# Designing a minibinder for a Pontibacter DUF2383 protein

The target is a DUF2383 domain-containing protein from Pontibacter; the sequence used here may be just one domain of it.

Target sequence: MNNSEKAVDVLQELNQFVNDRIEGYKHAASVTKDPAHASYYKDLINQSQNFSNEINSSISSMGGSTQNSTTAKGKIFRGWMDVKSSITGSDEEAVIKSNLTGEEWAQKAYNDALDHRGELPQNVVQMVEKQKQASLATCERLRQMKESAD

The site is mostly helical. It offers nonpolar side chains (A72, I76, F77, W80, V83, I87 and W105), a patch with no side chain at G79, and charges at K73, K75, D82 and K84.

Starting binder: ETKKEKIAKAAKRFIKLIEEVFDEIFDDDDDDDDDEDEAEELLRFVYEHFRELFILILEFLNN

This 63-residue binder meets the site with two helices. Helix 1 runs along target I87, V83, G79 and K75, while helix 2 covers K73, F77 and W80; both touch I76. All structures and binding outcomes here come from computation, not measurement.

Each round alters the parent, meaning the best design so far. Changed residues always belong to the binder.

## Round 1: L17→K

Binder L17, in helix 1, lies against target G79. Making it lysine leaves predicted binding about the same, so the parent stays. K17 rests against target K75 instead, which suggests that the leucine's contact is dispensable.

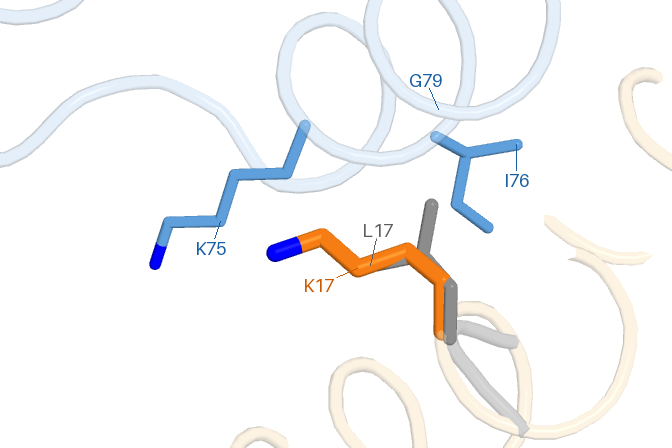
L17→K near target K75, I76 and G79, with the old side chain gray, the new one orange and target residues blue. The close-ups each come from a single predicted structure, whose polar contacts are dashed; the text counts only contacts that most of the models share.

## Round 2: F45→I + V46→A + H49→Y + E52→P

In helix 2, F45 touches target K73, I76, F77 and W105, and V46 touches I76. H49 and E52 meet W80, and E52 forms a salt bridge with K84. The variant comes out behind in the prediction, with no reliable binding pose. Proline disrupts helices and two other side chains shrink, but no single change can be blamed.

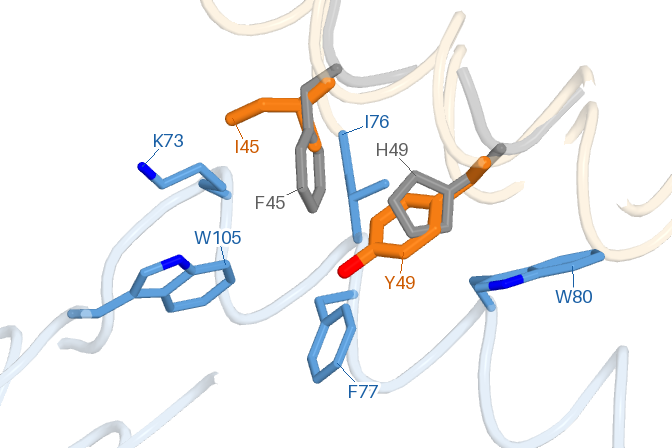
F45→I and H49→Y overlaid on the parent's pose, near target K73, I76, F77, W80 and W105.

## Round 3: L53→D

L53, in helix 2, leans on target W80. With aspartate there, the prediction is essentially level, and the change is not kept. D53 still touches W80, hydrogen-bonds to it and pairs with target K84, while binder I57 reaches W80 and I87. These additions may offset the loss of leucine's nonpolar surface.

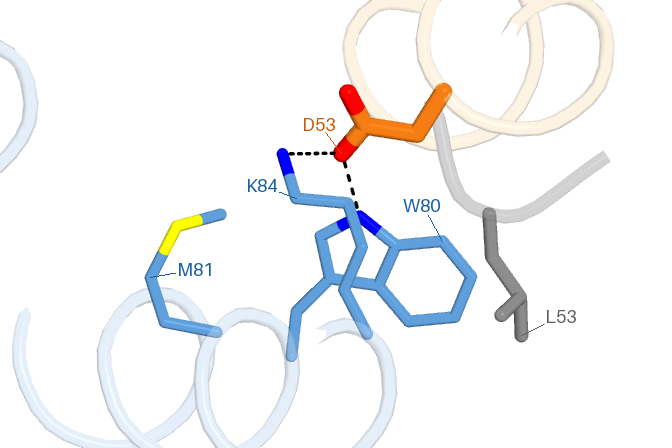
L53→D beside target W80, M81 and K84, with the old binder overlaid on the new pose.

## Round 4: L42→F

L42, in helix 2, nestles against target A72, K73 and I76. Phenylalanine is predicted to diminish binding. The variant cannot be placed with confidence, perhaps because a rigid ring is too bulky here.

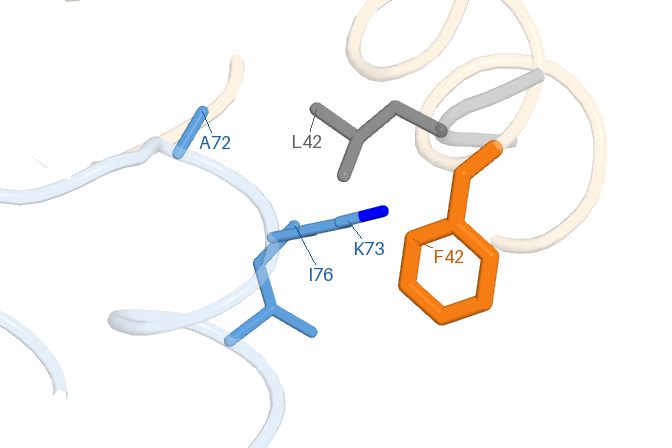
L42→F beside target A72, K73 and I76.

## Round 5: R13→K

R13, in helix 1, hydrogen-bonds to target S86. Lysine makes no appreciable difference to predicted binding, and the parent is retained. K13 has no lasting contact with the target, so that hydrogen bond seems to contribute little.

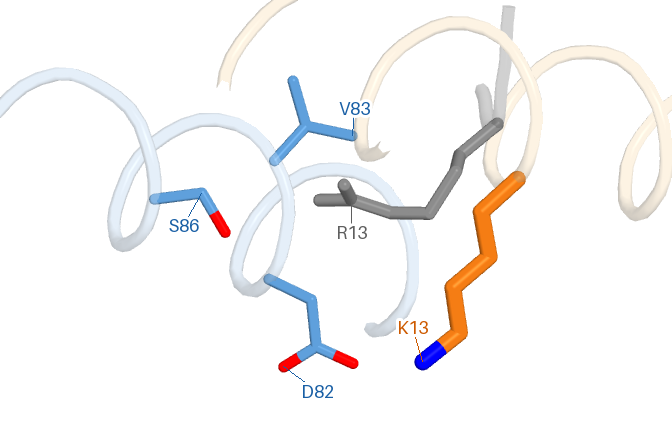
R13→K near target D82, V83 and S86.

## Round 6: K6→Q + D31→E + H49→Y + E52→L

K6, in helix 1, grazes target S86, and the loop residue D31 has no regular target contact. H49 and E52 lie against W80, with E52 also pairing with K84. The combination is a predicted loss and yields no dependable pose. Leucine cannot form that salt bridge, though this round cannot separate its effect from the others.

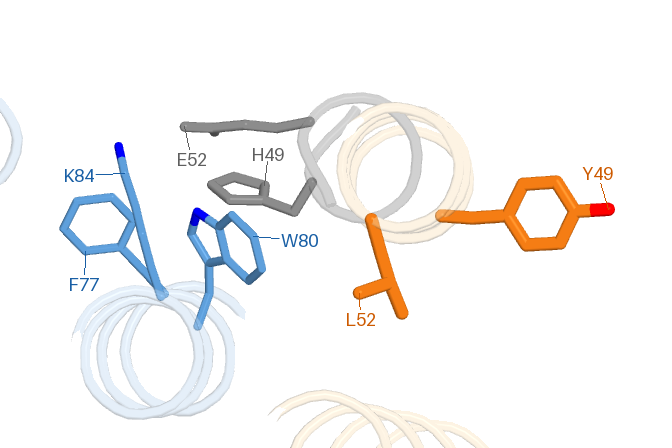
H49→Y and E52→L overlaid on the parent's pose, near target F77, W80 and K84.

## Round 7: H49→Y

H49, in helix 2, touches only target W80. Tyrosine alone gives a large predicted gain, and this design becomes the parent. Y49 spans target I76, F77 and W80, and binder K3 now meets I87 and hydrogen-bonds to its backbone. The larger ring probably covers this nonpolar patch better than histidine. Rounds 2 and 6 included the same change, a reminder that a group can conceal a useful member.

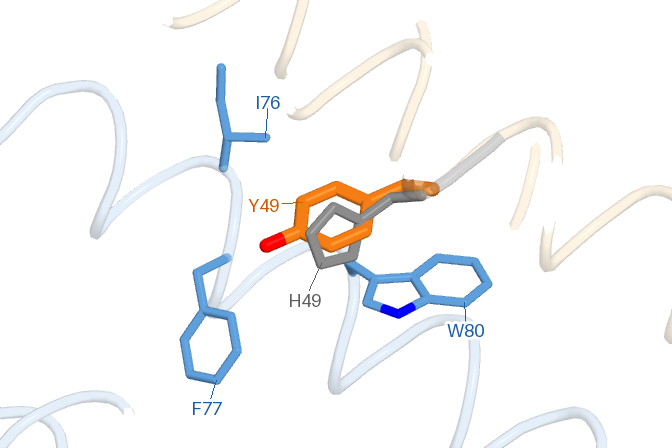
H49→Y beside target I76, F77 and W80.

## Round 8: R13→Y + F14→Y + L17→E + Y49→L

In the new parent, R13 forms a salt bridge with target D82, and L17 skims K75, I76 and G79. F14 covers I76, G79, W80 and V83, while Y49 spans I76, F77 and W80. Predicted binding is far weaker, and no convincing pose emerges. Losing the ring at 49 while making helix 1 more polar at 14 and 17 plausibly undermines both helices' grip.

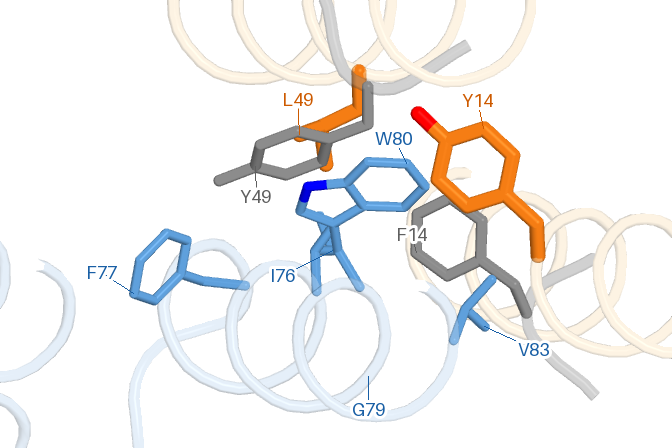
F14→Y and Y49→L near target I76, F77, G79, W80 and V83.

## Round 9: K6→R

K6 only brushes target S86. Arginine finishes about even in the prediction and is not adopted. R6 is just as peripheral. Binder K3 loses its contacts with target I87 at no evident cost, so they are unlikely to explain the gain in round 7.

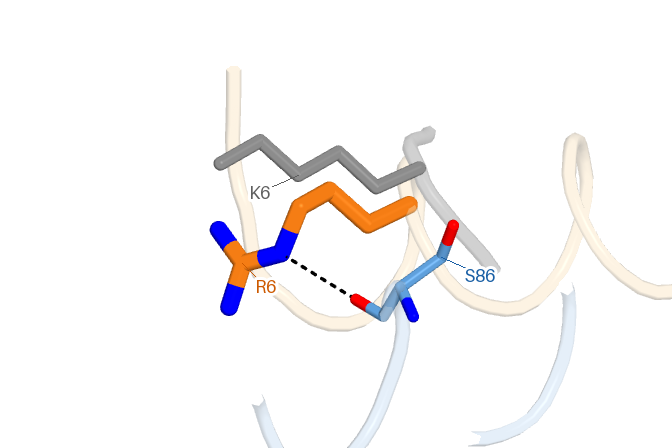
K6→R near target S86.

## Round 10: E52→L

In this parent, E52 lies against target W80 without a steady salt bridge. Leucine comes out behind in the prediction. L52 still touches W80, and binder K3 lets go of I87, as it did harmlessly in round 9. The contacts do not clearly explain the loss; a polar side chain may simply suit the neighborhood of target K84 better.

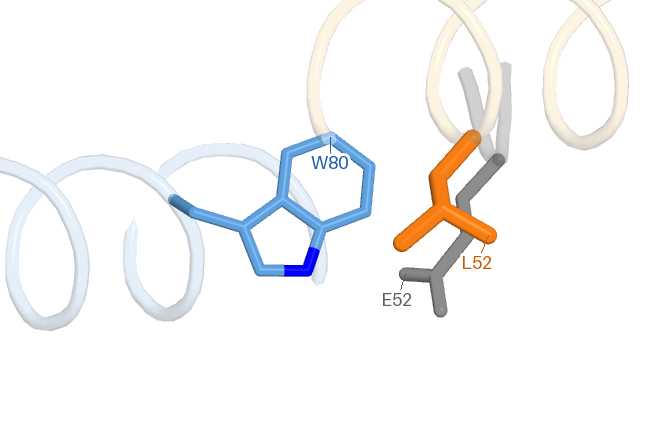
E52→L beside target W80.

## Round 11: A10→F

A10, in helix 1, sits against target V83. Phenylalanine brings a large predicted loss, with no trustworthy pose. Alanine probably lets the helices approach closely, leaving no room for a ring.

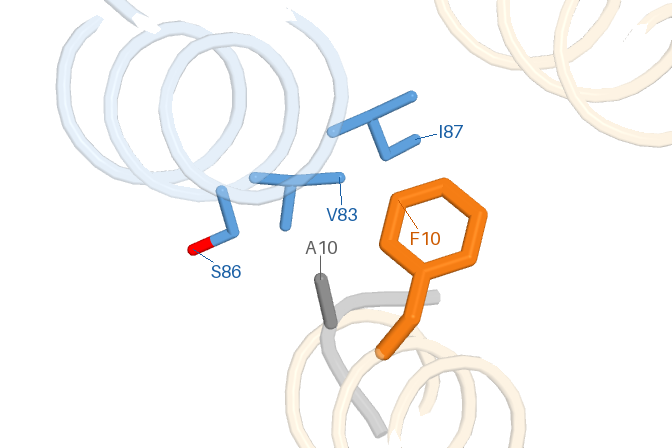
A10→F near target V83, S86 and I87.

## Round 12: F45→M

F45 contacts target K73 and W105 in the current parent. Methionine is predicted to boost binding and is carried forward. M45 has the same partners, so the contacts alone do not explain the gain. Its flexible, nonpolar chain may fit between them more comfortably than a ring.

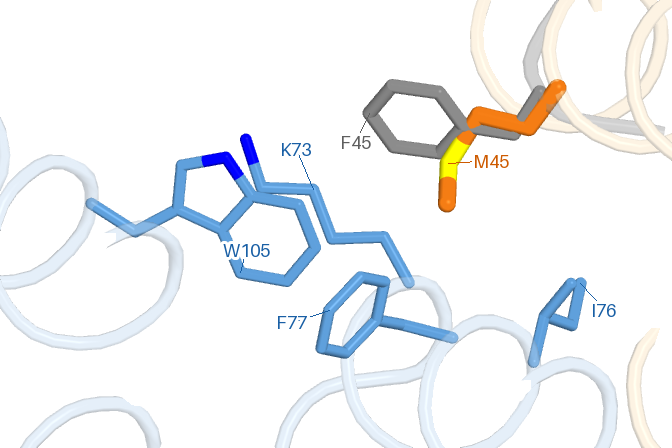
F45→M near target K73, I76, F77 and W105.

## Round 13: L17→I + M45→Q + Y49→F + E52→M

L17 touches target K75, M45 meets K73 and W105, and Y49 spans I76, F77 and W80. E52 now hydrogen-bonds to W80 as well as resting on it. This set falls far behind in the prediction, and its placement is uncertain. It makes position 45 polar and strips polar groups from 49 and 52, any of which could matter.

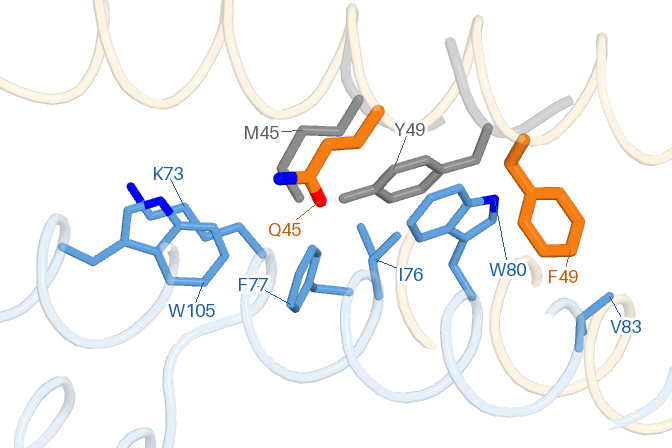
Y49→F and M45→Q near target K73, I76, F77, W80, V83 and W105.

## Round 14: L53→V

L53 rests on target W80. With valine, predicted binding is weaker. V53 keeps that contact and binder I7 gains one with S86, but E52 loses its hydrogen bond to W80. Aspartate was tolerated in an earlier parent, so small size alone is an unlikely cause. Valine branches close to the backbone and offers no compensating polar bonds, which may be the difficulty.

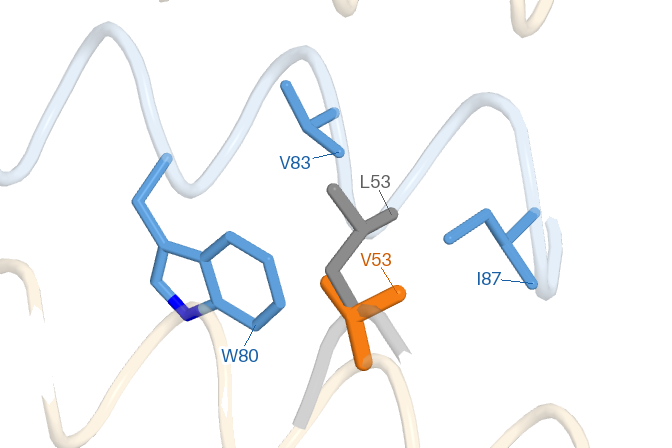
L53→V near target W80, V83 and I87.

## Round 15: F14→Y

F14, in helix 1, lies across target I76, G79, W80 and V83. Adding a hydroxyl produces a predicted loss. Y14 keeps those neighbors and even hydrogen-bonds to the backbone of I76. That bond may not repay the cost of burying a polar group in a snug, nonpolar spot.

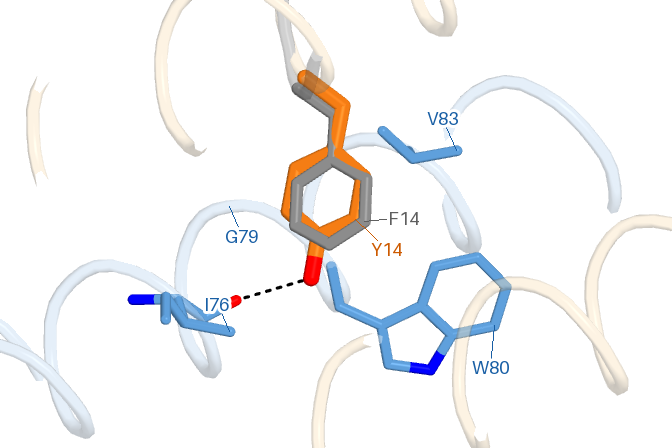
F14→Y beside target I76, G79, W80 and V83.

## Round 16: L58→K

L58, in helix 2, makes no sustained contact with the target. Lysine leaves the prediction virtually unchanged, and the parent stands. K58 also stays clear of the target. Elsewhere, binder R13 gains a hydrogen bond to S86, while K3 and L56 release I87, suggesting that these edge contacts shift easily.

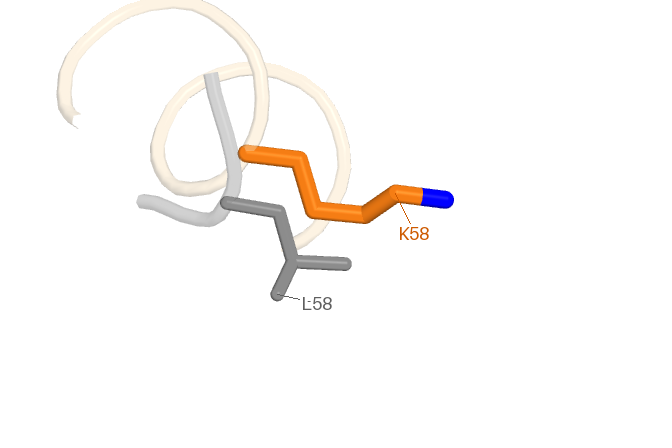
L58→K, with no target residue close enough to be drawn.

## Round 17: K3→I + I7→N + E24→A + Y49→L

In helix 1, K3 and I7 touch target I87, K3 also bonding to its backbone, and E24 grazes K75. Y49 covers I76, F77 and W80. Together, the changes are predicted to diminish binding greatly, and no credible pose remains. As in round 8, removing the tyrosine is a likely contributor, but neither round isolates it.

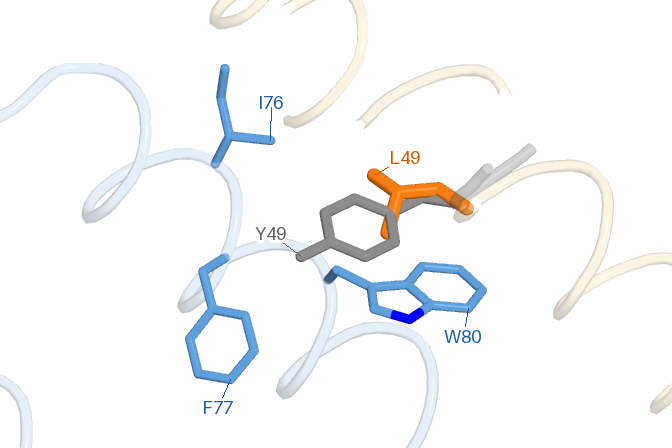
Y49→L beside target I76, F77 and W80.

## Round 18: K4→A + R13→N + L17→M + V21→A

All these positions lie in helix 1. K4 has no steady partner, R13 pairs with target D82, L17 touches K75, and V21 meets A72, K75 and I76. The variant comes out ahead in the prediction and becomes the parent.

A4 stays off the target, N13 only brushes D82, M17 keeps K75, and A21 keeps A72 and I76. Binder I7, A10 and I18 gain contacts with S86, D82 and I76 respectively, while E52 loses its hydrogen bond to W80. Smaller side chains may let helix 1 settle closer, though the credit belongs to the group.

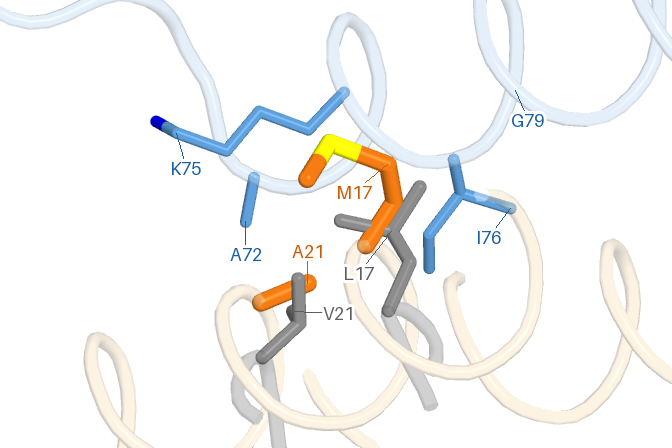
V21→A and L17→M near target A72, K75, I76 and G79.

## Round 19: M45→V + Y49→W + E52→V + L53→I

M45 now touches target K73, I76, F77 and W105, and Y49 spans I76, F77 and W80. E52 and L53 meet W80, with E52 again bridging to K84. The result is a large predicted loss, without a well-defined pose. Valine and isoleucine favor helices less than the residues they replace, and tryptophan may crowd the aromatic patch; their effects cannot be separated.

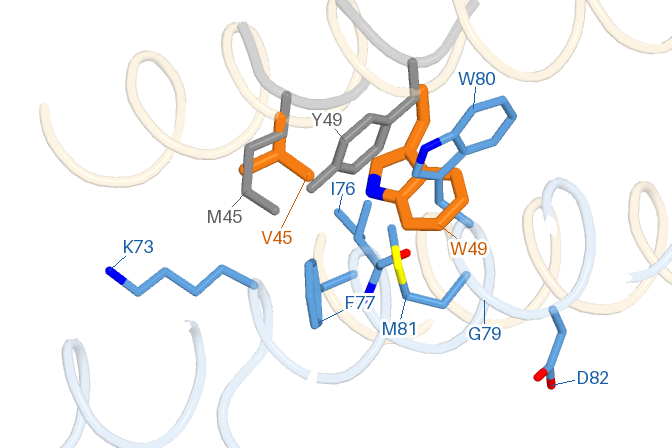
Y49→W and M45→V overlaid on the parent's pose, near target K73, I76, F77, G79, W80, M81 and D82.

## The final design

The best design is the one from round 18, carrying K4→A + R13→N + L17→M + V21→A + F45→M + H49→Y. Its interface is modelled with confidence, and its predicted binding is far stronger than the starting binder's.

Final binder: ETKAEKIAKAAKNFIKMIEEAFDEIFDDDDDDDDDEDEAEELLRMVYEYFRELFILILEFLNN

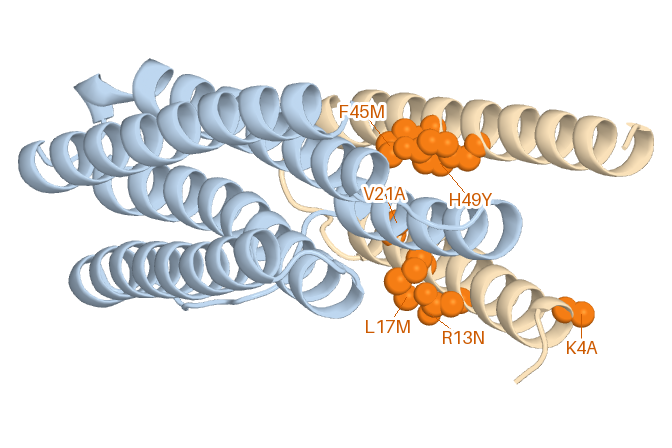
The whole final complex, with the target pale blue, the binder pale orange and side chains that differ from the start as orange spheres.

## What this target wants from a binder

The predictions favor close, largely nonpolar coverage of target I76, F77, W80 and V83. On binder helix 2, that means tyrosine at 49, the clearest single gain, and flexible methionine at 45 against K73 and W105. Leucine suits 42 and 53, although aspartate at 53 is tolerated in the starting design. Glutamate is preferred to leucine at 52, beside target W80 and K84.

On helix 1, they favor a small residue at 10 against target V83 and phenylalanine at 14 over G79. Alanine at 21 and methionine at 17 are supported only as part of a group. In the final model, binder E24 and E41 flank the interface with salt bridges to K75 and K73, though neither was tested alone. Positions 6, 13, 17 and 58 each tolerate the single change tried there.

The changes to avoid, by these predictions, are bulky rings at 10 or 42, a hydroxyl on the ring at 14, valine at 53, and sweeping replacement of the helix 2 residues around target W80.